A phenylalanine on a loop stands out in this site on a bacterial DUF1330 domain-containing protein, where it meets both interface helices of a 64-residue minibinder. Every complex described here is a computer model, and every outcome is a prediction drawn from those models, with nothing measured.

Target sequence: MAAYALAHMHSVDFGPQIIEYLERIDATLDDFGGRFIVHGNPIELIEGSWDGNLIIIEFPDLERARAWYDSPQYQEILPLRTENSVSDTLLVGGMPDGYRGADSLKH

Starting binder: MTLKEVRAKAYQLLLAYLSMGFRKEAKEYSKAMKKAGKDVKRGEKVLVKFKKLFERLKAEKLAQ

Folding the sequences together gives this model.
């Protein structure tokens, strides 16, 4: 089942380190099958409040998402983002094919 | 715009520059935006200027 790395980028300090991070991150994803499905796309706010940008990277499964995050390749560039931004990040597994919202109501 | 809105749009534009391979211009843009700091009006002015530049560069690249 697909899994996702999600970042809510509340703010980013501009400078050469953020540019370096953005230039190098694609190479860290390749061995783990990661691909951007949302990368700062404009947000149409419907309800509630939101600030900043949304990033979502899709992986083939949660094990590969974890392996990517823990990889030497990604860990090397991670401080370029974390030291120059305010963000909340998480990994989450998707649901199996055929899952429906009402399935949570079954006994 | 608020400072948070300016900063969100600023990051989107940076991603656009880098996705097109406009690395030199992305660095110039980043420097200008950093210099604007928390000044919302200066940030908006930088956004307008560099959005115009981005669209010109994109049109030139795609026209070839």
């Amino acid at each position: 089942m697909a899994a996702y790395a999600l970042a809510h980028m509340h703010s980013v300090d501009f400078g050469p380190q953020i540019i370096e991070y953005l230039e190098r991150i694609d190479a860290t994803l390749d061995d783990f099958g990661g691909r951007f499905i949302v990368h700062g796309n404009p947000i149409e706010l419907i309800e509630g409040s939101w600030d900043g940008n949304l990033i979502i990277i899709e992986f083939p499964d949660l094990e590969r998402a974890r392996a990517w995050y823990d990889s030497p390749q990604y860990q090397e560039i991670l401080p370029l983002r974390t030291e120059n931004s305010v963000s909340d990040t998480l990994l989450v597994g998707g649901m199996p094919d055929g899952y429906r919202g009402a399935d949570s109501l079954k006994h | 715009m608020t400072l948070k809105e300016v900063r969100a749009k600023a990051y989107q534009l940076l991603l656009a520059y880098l996705s097109m391979g406009f690395r030199k211009e992305a660095k110039e843009y980043s420097k200008a935006m950093k210099k604007a700091g928390k000044d919302v009006k200066r940030g908006e002015k930088v956004l307008v200027k560099f959005k115009k530049l981005f669209e010109r560069l994109k049109a030139e690249k795609l026209a070839q």

That residue, target Phe14, is initially surrounded by Ala10 and Leu14 of the binder's first helix and Tyr29, Met33 and Lys34 of its second. Nearby, Leu22 on a target helix meets binder Leu14, Leu15 and Leu18. The target's strands contribute Val12, His39 and Asn53, while its loop residue Asp51 forms a salt bridge with binder Lys4. Each variant is built on the incumbent, the best design so far, and compared with it.

The S30A mutation, in the second helix, leaves predicted binding about the same. Serine hydrogen-bonds to the backbone of target Gly15, whereas alanine rests against target Phe14 and Ile19. The nonpolar contact may offset the missing bond, and the starting design remains the incumbent.

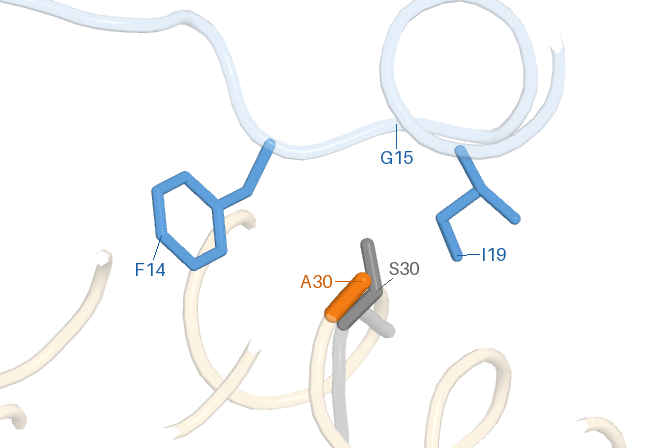
S30A, with the old side chain in gray, the new one in orange, and target Phe14, Gly15 and Ile19 in blue. Each close-up shows one of several predicted models, with close polar atoms joined by dashes; the description keeps to bonds found in a majority of the models.

With Y11Q, in the first helix, predicted binding is weaker. The tyrosine lies against target Val12 and Asn53, and a flexible, polar glutamine probably cannot replace its broad ring. The variant has no reliably modeled placement, so its contacts are unknown.

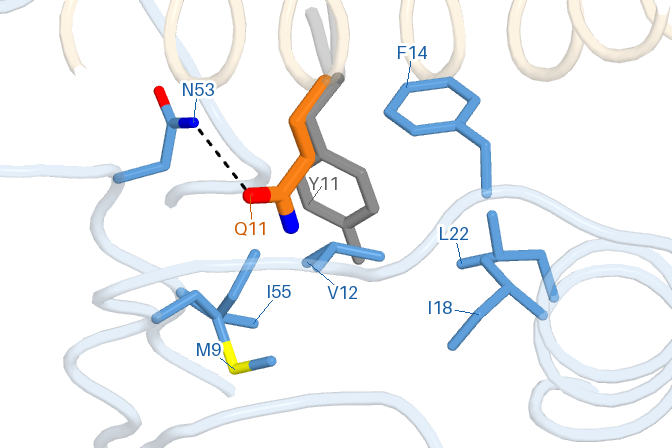
Y11Q among target residues including Val12, Leu22 and Asn53.

Combining Y11E with K27G gives a predicted loss. The pair removes both the ring and the lysine that leans on target Ile19, and the resulting arrangement is uncertain. A charge near nonpolar surface could be costly, as could glycine in a helix, but their effects cannot be separated.

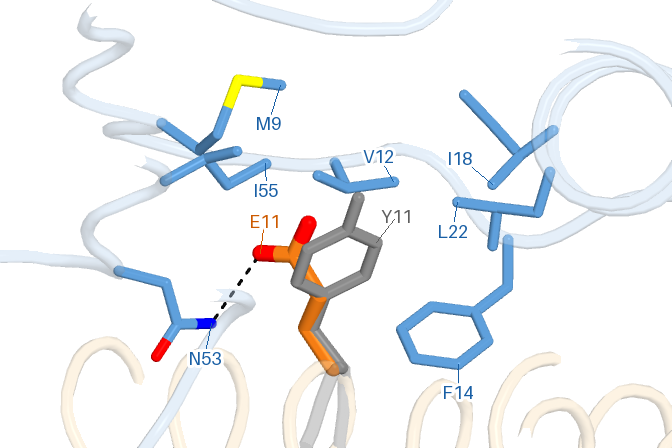
Y11E with target Val12, Phe14, Leu22 and Asn53.

Q12A makes no appreciable difference to predicted binding. Glutamine reaches from the first helix to hydrogen-bond with the backbone of target Gly40, while alanine only grazes target Gly40 and Asn53. That bond appears to be worth little, perhaps because water can replace it.

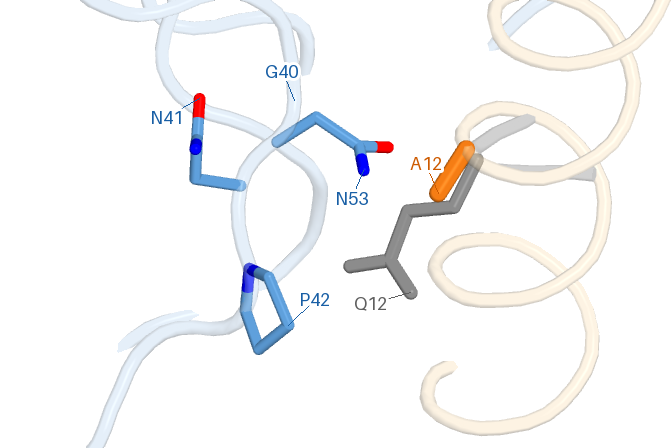
Q12A beside target Gly40, Asn41, Pro42 and Asn53.

Together, Y11L and L18K are predicted to destabilize the complex. One exchanges the aromatic ring for a smaller, branched group, and the other puts a charge where a leucine met target Leu22. Either could spoil the nonpolar fit, and the modeled geometry is too uncertain to say which.

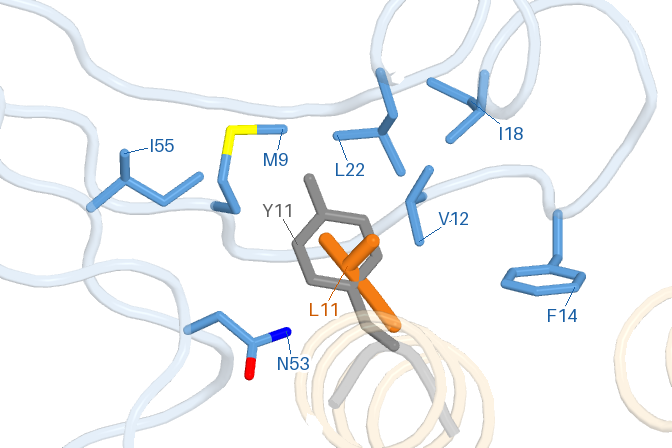
Y11L near target Val12, Leu22, Asn53 and Ile55.

R23K is essentially neutral for predicted binding. The arginine, on the second helix, only brushes target Glu23, and lysine finds no lasting partner. The charge is preserved, and there seems to be little contact to lose.

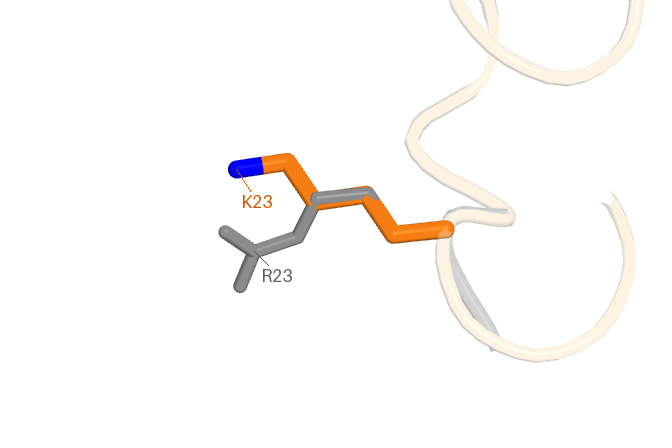
R23K, with the old binder superimposed on the new pose and no target residue near enough to draw.

Predicted binding also holds level with R23L. Removing the charge might be expected to matter little given arginine's marginal contact with target Glu23, although this variant cannot be placed with confidence.

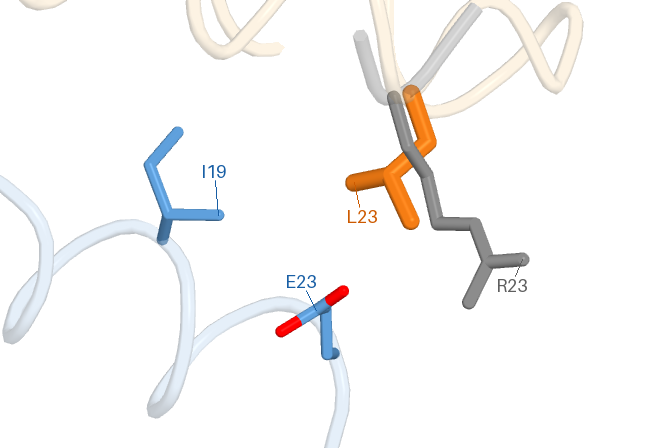
R23L with target Ile19 and Glu23.

Q12T yields neither a predicted gain nor a loss. Threonine keeps the hydrogen bond to the backbone of target Gly40, adds one to Asn53 and touches Pro42. The richer contacts do not explain the flat result, and the starting design is still the incumbent.

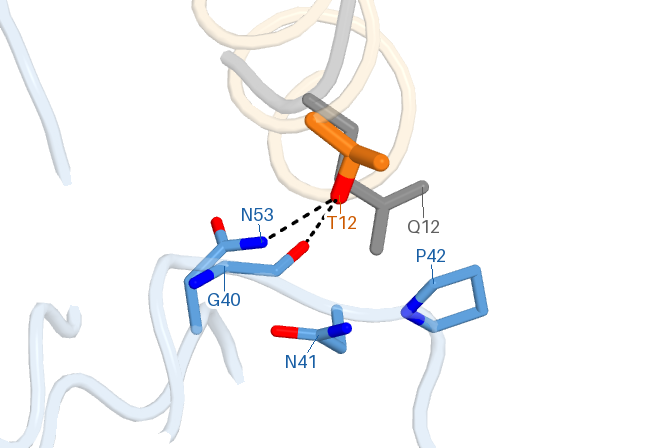
Q12T alongside target Gly40, Asn41, Pro42 and Asn53.

R7N, in the first helix, brings a large predicted gain. Arginine has no steady hold on the target, but asparagine sits against target Ser11 and hydrogen-bonds to the backbone of Val12. Its short amide plausibly has the right reach for this strand, with less flexibility to give up. Elsewhere, binder Tyr11 gains contact with target Leu22, binder Gln12 bonds to target Asn53, and binder Ser30 meets target Ile19, while binder Tyr29 leaves target Phe14. This variant becomes the incumbent.

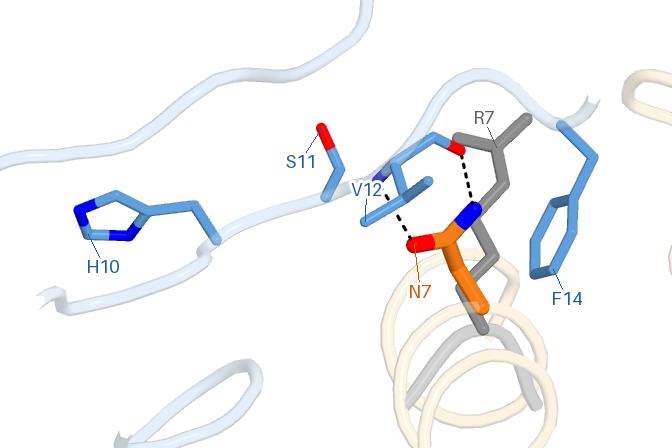
R7N beside target His10, Ser11, Val12 and Phe14.

Predicted binding is much weaker with Q12N and K34M. Asparagine retains the bond to target Asn53 but loses glutamine's packing there. Methionine settles on target Pro16 and Ile19, giving up lysine's salt bridge to target Asp13 and its backbone bond and packing at Phe14. Binder Asn7 also loses its hold on the strand, and binder Lys4 its salt bridge. New contacts, including a salt bridge from binder Arg23 to target Asp26, apparently fail to compensate. The whole interface seems to shift, and neither mutation can be blamed alone.

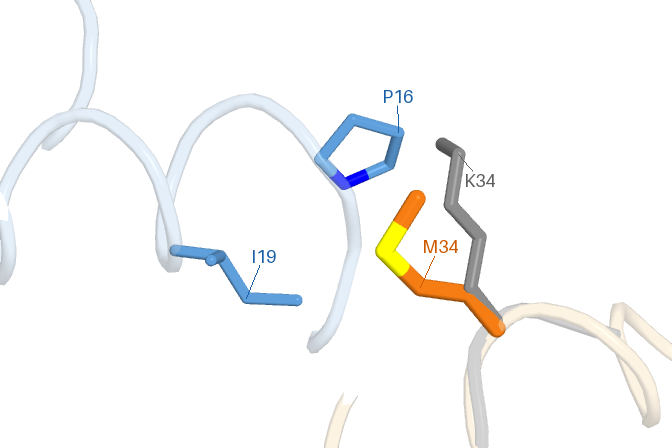
K34M near target Pro16 and Ile19, with the old binder superimposed on the new pose.

Y11W produces a predicted loss. In the incumbent, tyrosine touches target Met9, Val12, Leu22 and Asn53, and tryptophan keeps these while adding Ile18 and Ile55. The contacts alone do not account for the loss, though the larger ring may be an awkward fit.

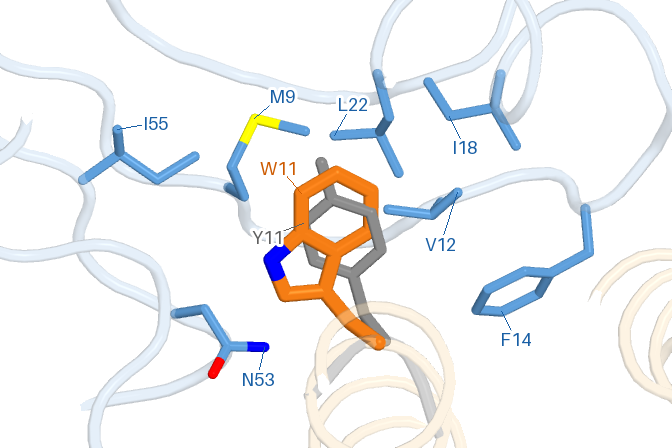
Y11W amid target Met9, Val12, Ile18, Leu22, Asn53 and Ile55.

The L15Q mutation is predicted to destabilize the complex. Leucine spans target Leu22 and His39, whereas glutamine keeps only His39. A polar amide is presumably a poor partner for the target's leucine, and the incumbent retains Leu15.

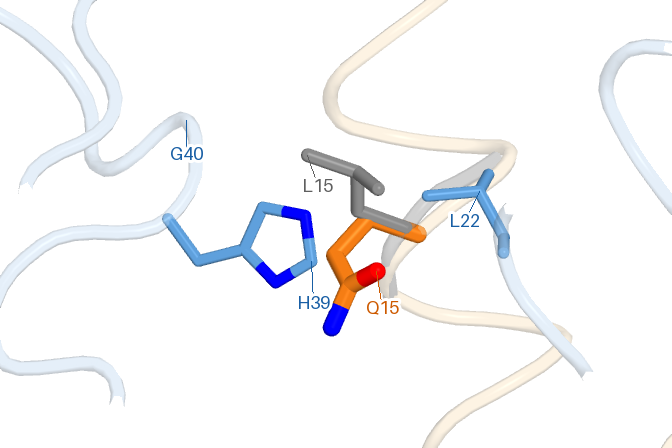
L15Q with target Leu22, His39 and Gly40.

With K27V, predicted binding is stronger. Lysine lies along target Ile19 and valine scarcely reaches it, so direct contact is an unlikely explanation. Binder Arg23 now rests against target Glu23, while binder Ser30 loses touch with target Ile19, suggesting that the second helix settles differently. Val27 joins Asn7 in the incumbent.

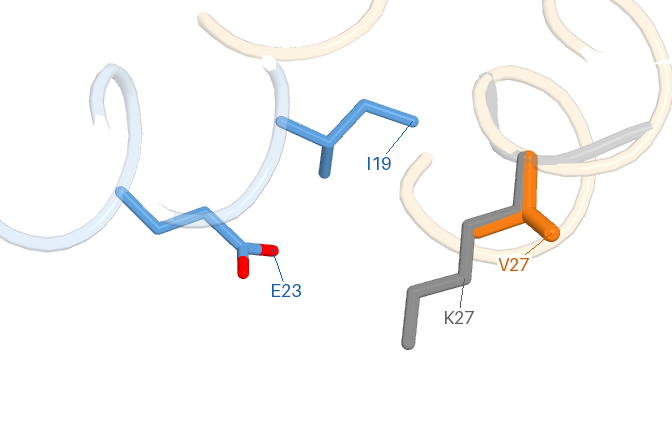
K27V near target Ile19 and Glu23.

A10G and Y11F together are predicted to stabilize the complex. Glycine keeps only a trace of alanine's contact with target Phe14. Phenylalanine holds target Val12, Leu22 and Asn53 and trades Met9 for Ile55, while binder Lys34 loses its salt bridge to target Asp13. A ring without a hydroxyl may suit this largely nonpolar pocket, or glycine may make room for a better fit. The credit belongs to the pair, and both are carried forward.

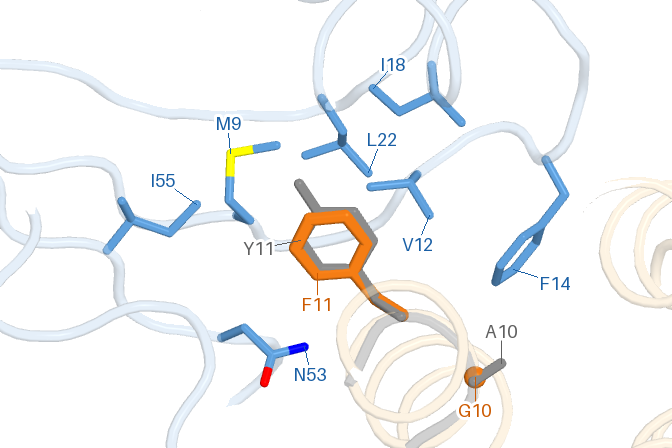
Y11F and A10G with target Met9, Val12, Phe14, Leu22, Asn53 and Ile55.

A large predicted loss follows from R23Y with S30A. Binder Arg23 by now forms a salt bridge with target Glu23, which the uncharged tyrosine hardly contacts. Alanine exchanges serine's bond to target Gly15 for contact with Ile19, and binder Lys34 swaps its backbone bond to target Phe14 for the Asp13 salt bridge. Losing several polar links at once may loosen the second helix.

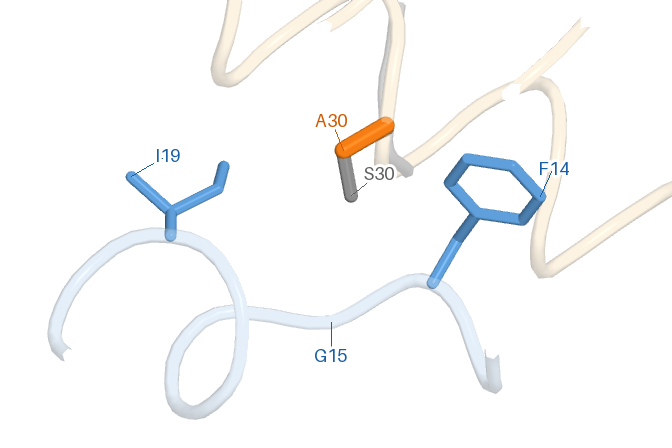
S30A beside target Phe14, Gly15 and Ile19.

S30A alone leaves predicted binding much as it is in the incumbent. The bond to target Gly15 again disappears, alanine just skims target Phe14 and Ile19, and binder Lys34 makes the same swap. The preceding loss therefore points to R23Y, by itself or in combination with S30A. Serine stays.

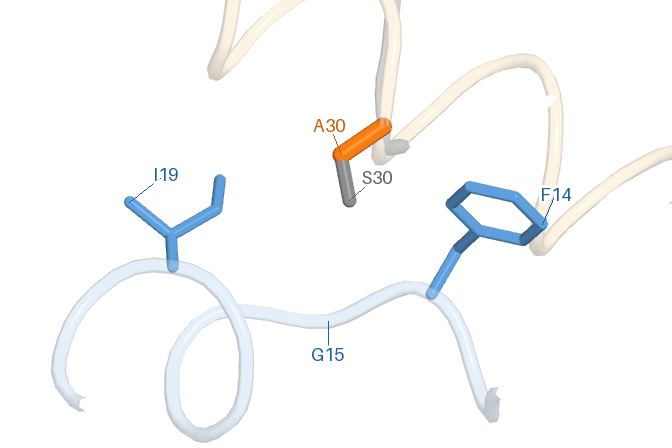
S30A and its target neighbors Phe14, Gly15 and Ile19.

Pairing L14I with R23N makes predicted binding far weaker. Binder Leu14 bridges target Phe14, Ile19 and Leu22, and isoleucine, which branches closer to the backbone, may fit that space poorly. Asparagine lacks the charge for a salt bridge to target Glu23. No dependable arrangement emerges for this variant, so either or both could be responsible.

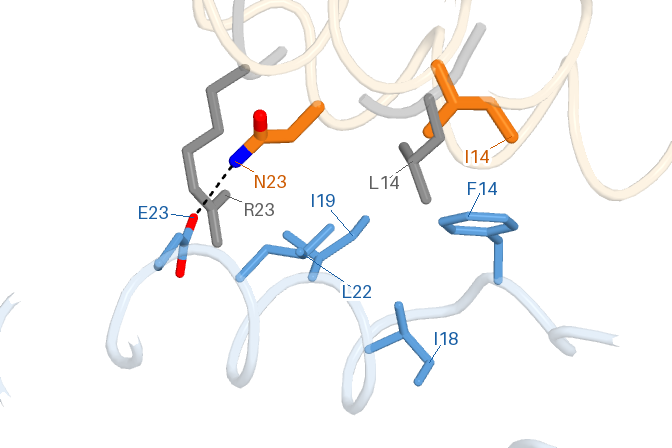
L14I and R23N with target Phe14, Ile18, Ile19, Leu22 and Glu23.

The best design overall carries R7N, A10G, Y11F and K27V. Its predicted binding is much stronger than that of the starting design, and its interface is modeled with confidence.

Final binder: MTLKEVNAKGFQLLLAYLSMGFRKEAVEYSKAMKKAGKDVKRGEKVLVKFKKLFERLKAEKLAQ

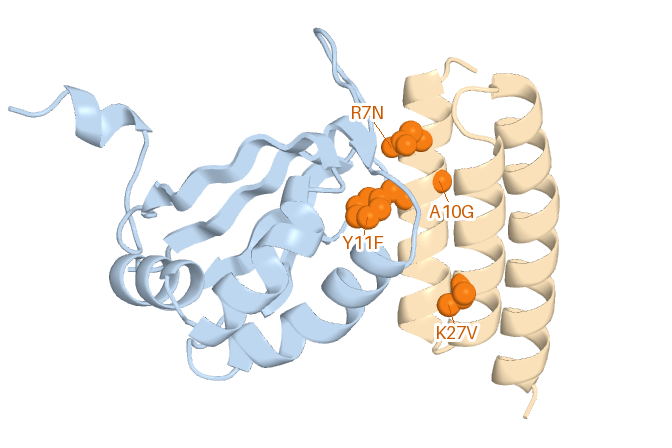
The final complex, with the target in pale blue, the binder in pale orange and the side chains that differ from the start as orange spheres.

Against this target, the predictions favor a nonpolar helical face bordered by well-placed polar groups. At binder position 7 they prefer asparagine, which bonds to the backbone of target Val12 and gives the clearest predicted gain. Position 11 suits a single aromatic ring among target Val12, Leu22, Asn53 and Ile55, with phenylalanine faring best in the company of Gly10. Binder leucines 14, 15 and 18 cover target Leu22, and binder Met33 and Lys34 help enclose target Phe14. Positive side chains at binder positions 4 and 23 pair with target Asp51 and Glu23, and valine is preferred to lysine at position 27.

Binder positions 12 and 30 tolerate the small side chains tried singly, even at the cost of a hydrogen bond. The predictions disfavor glutamine at 11 or 15 and tryptophan at 11. On the less direct evidence of paired mutations, they also caution against putting charges in the nonpolar face, replacing Leu14 or Lys34, or giving up Arg23 once it engages target Glu23.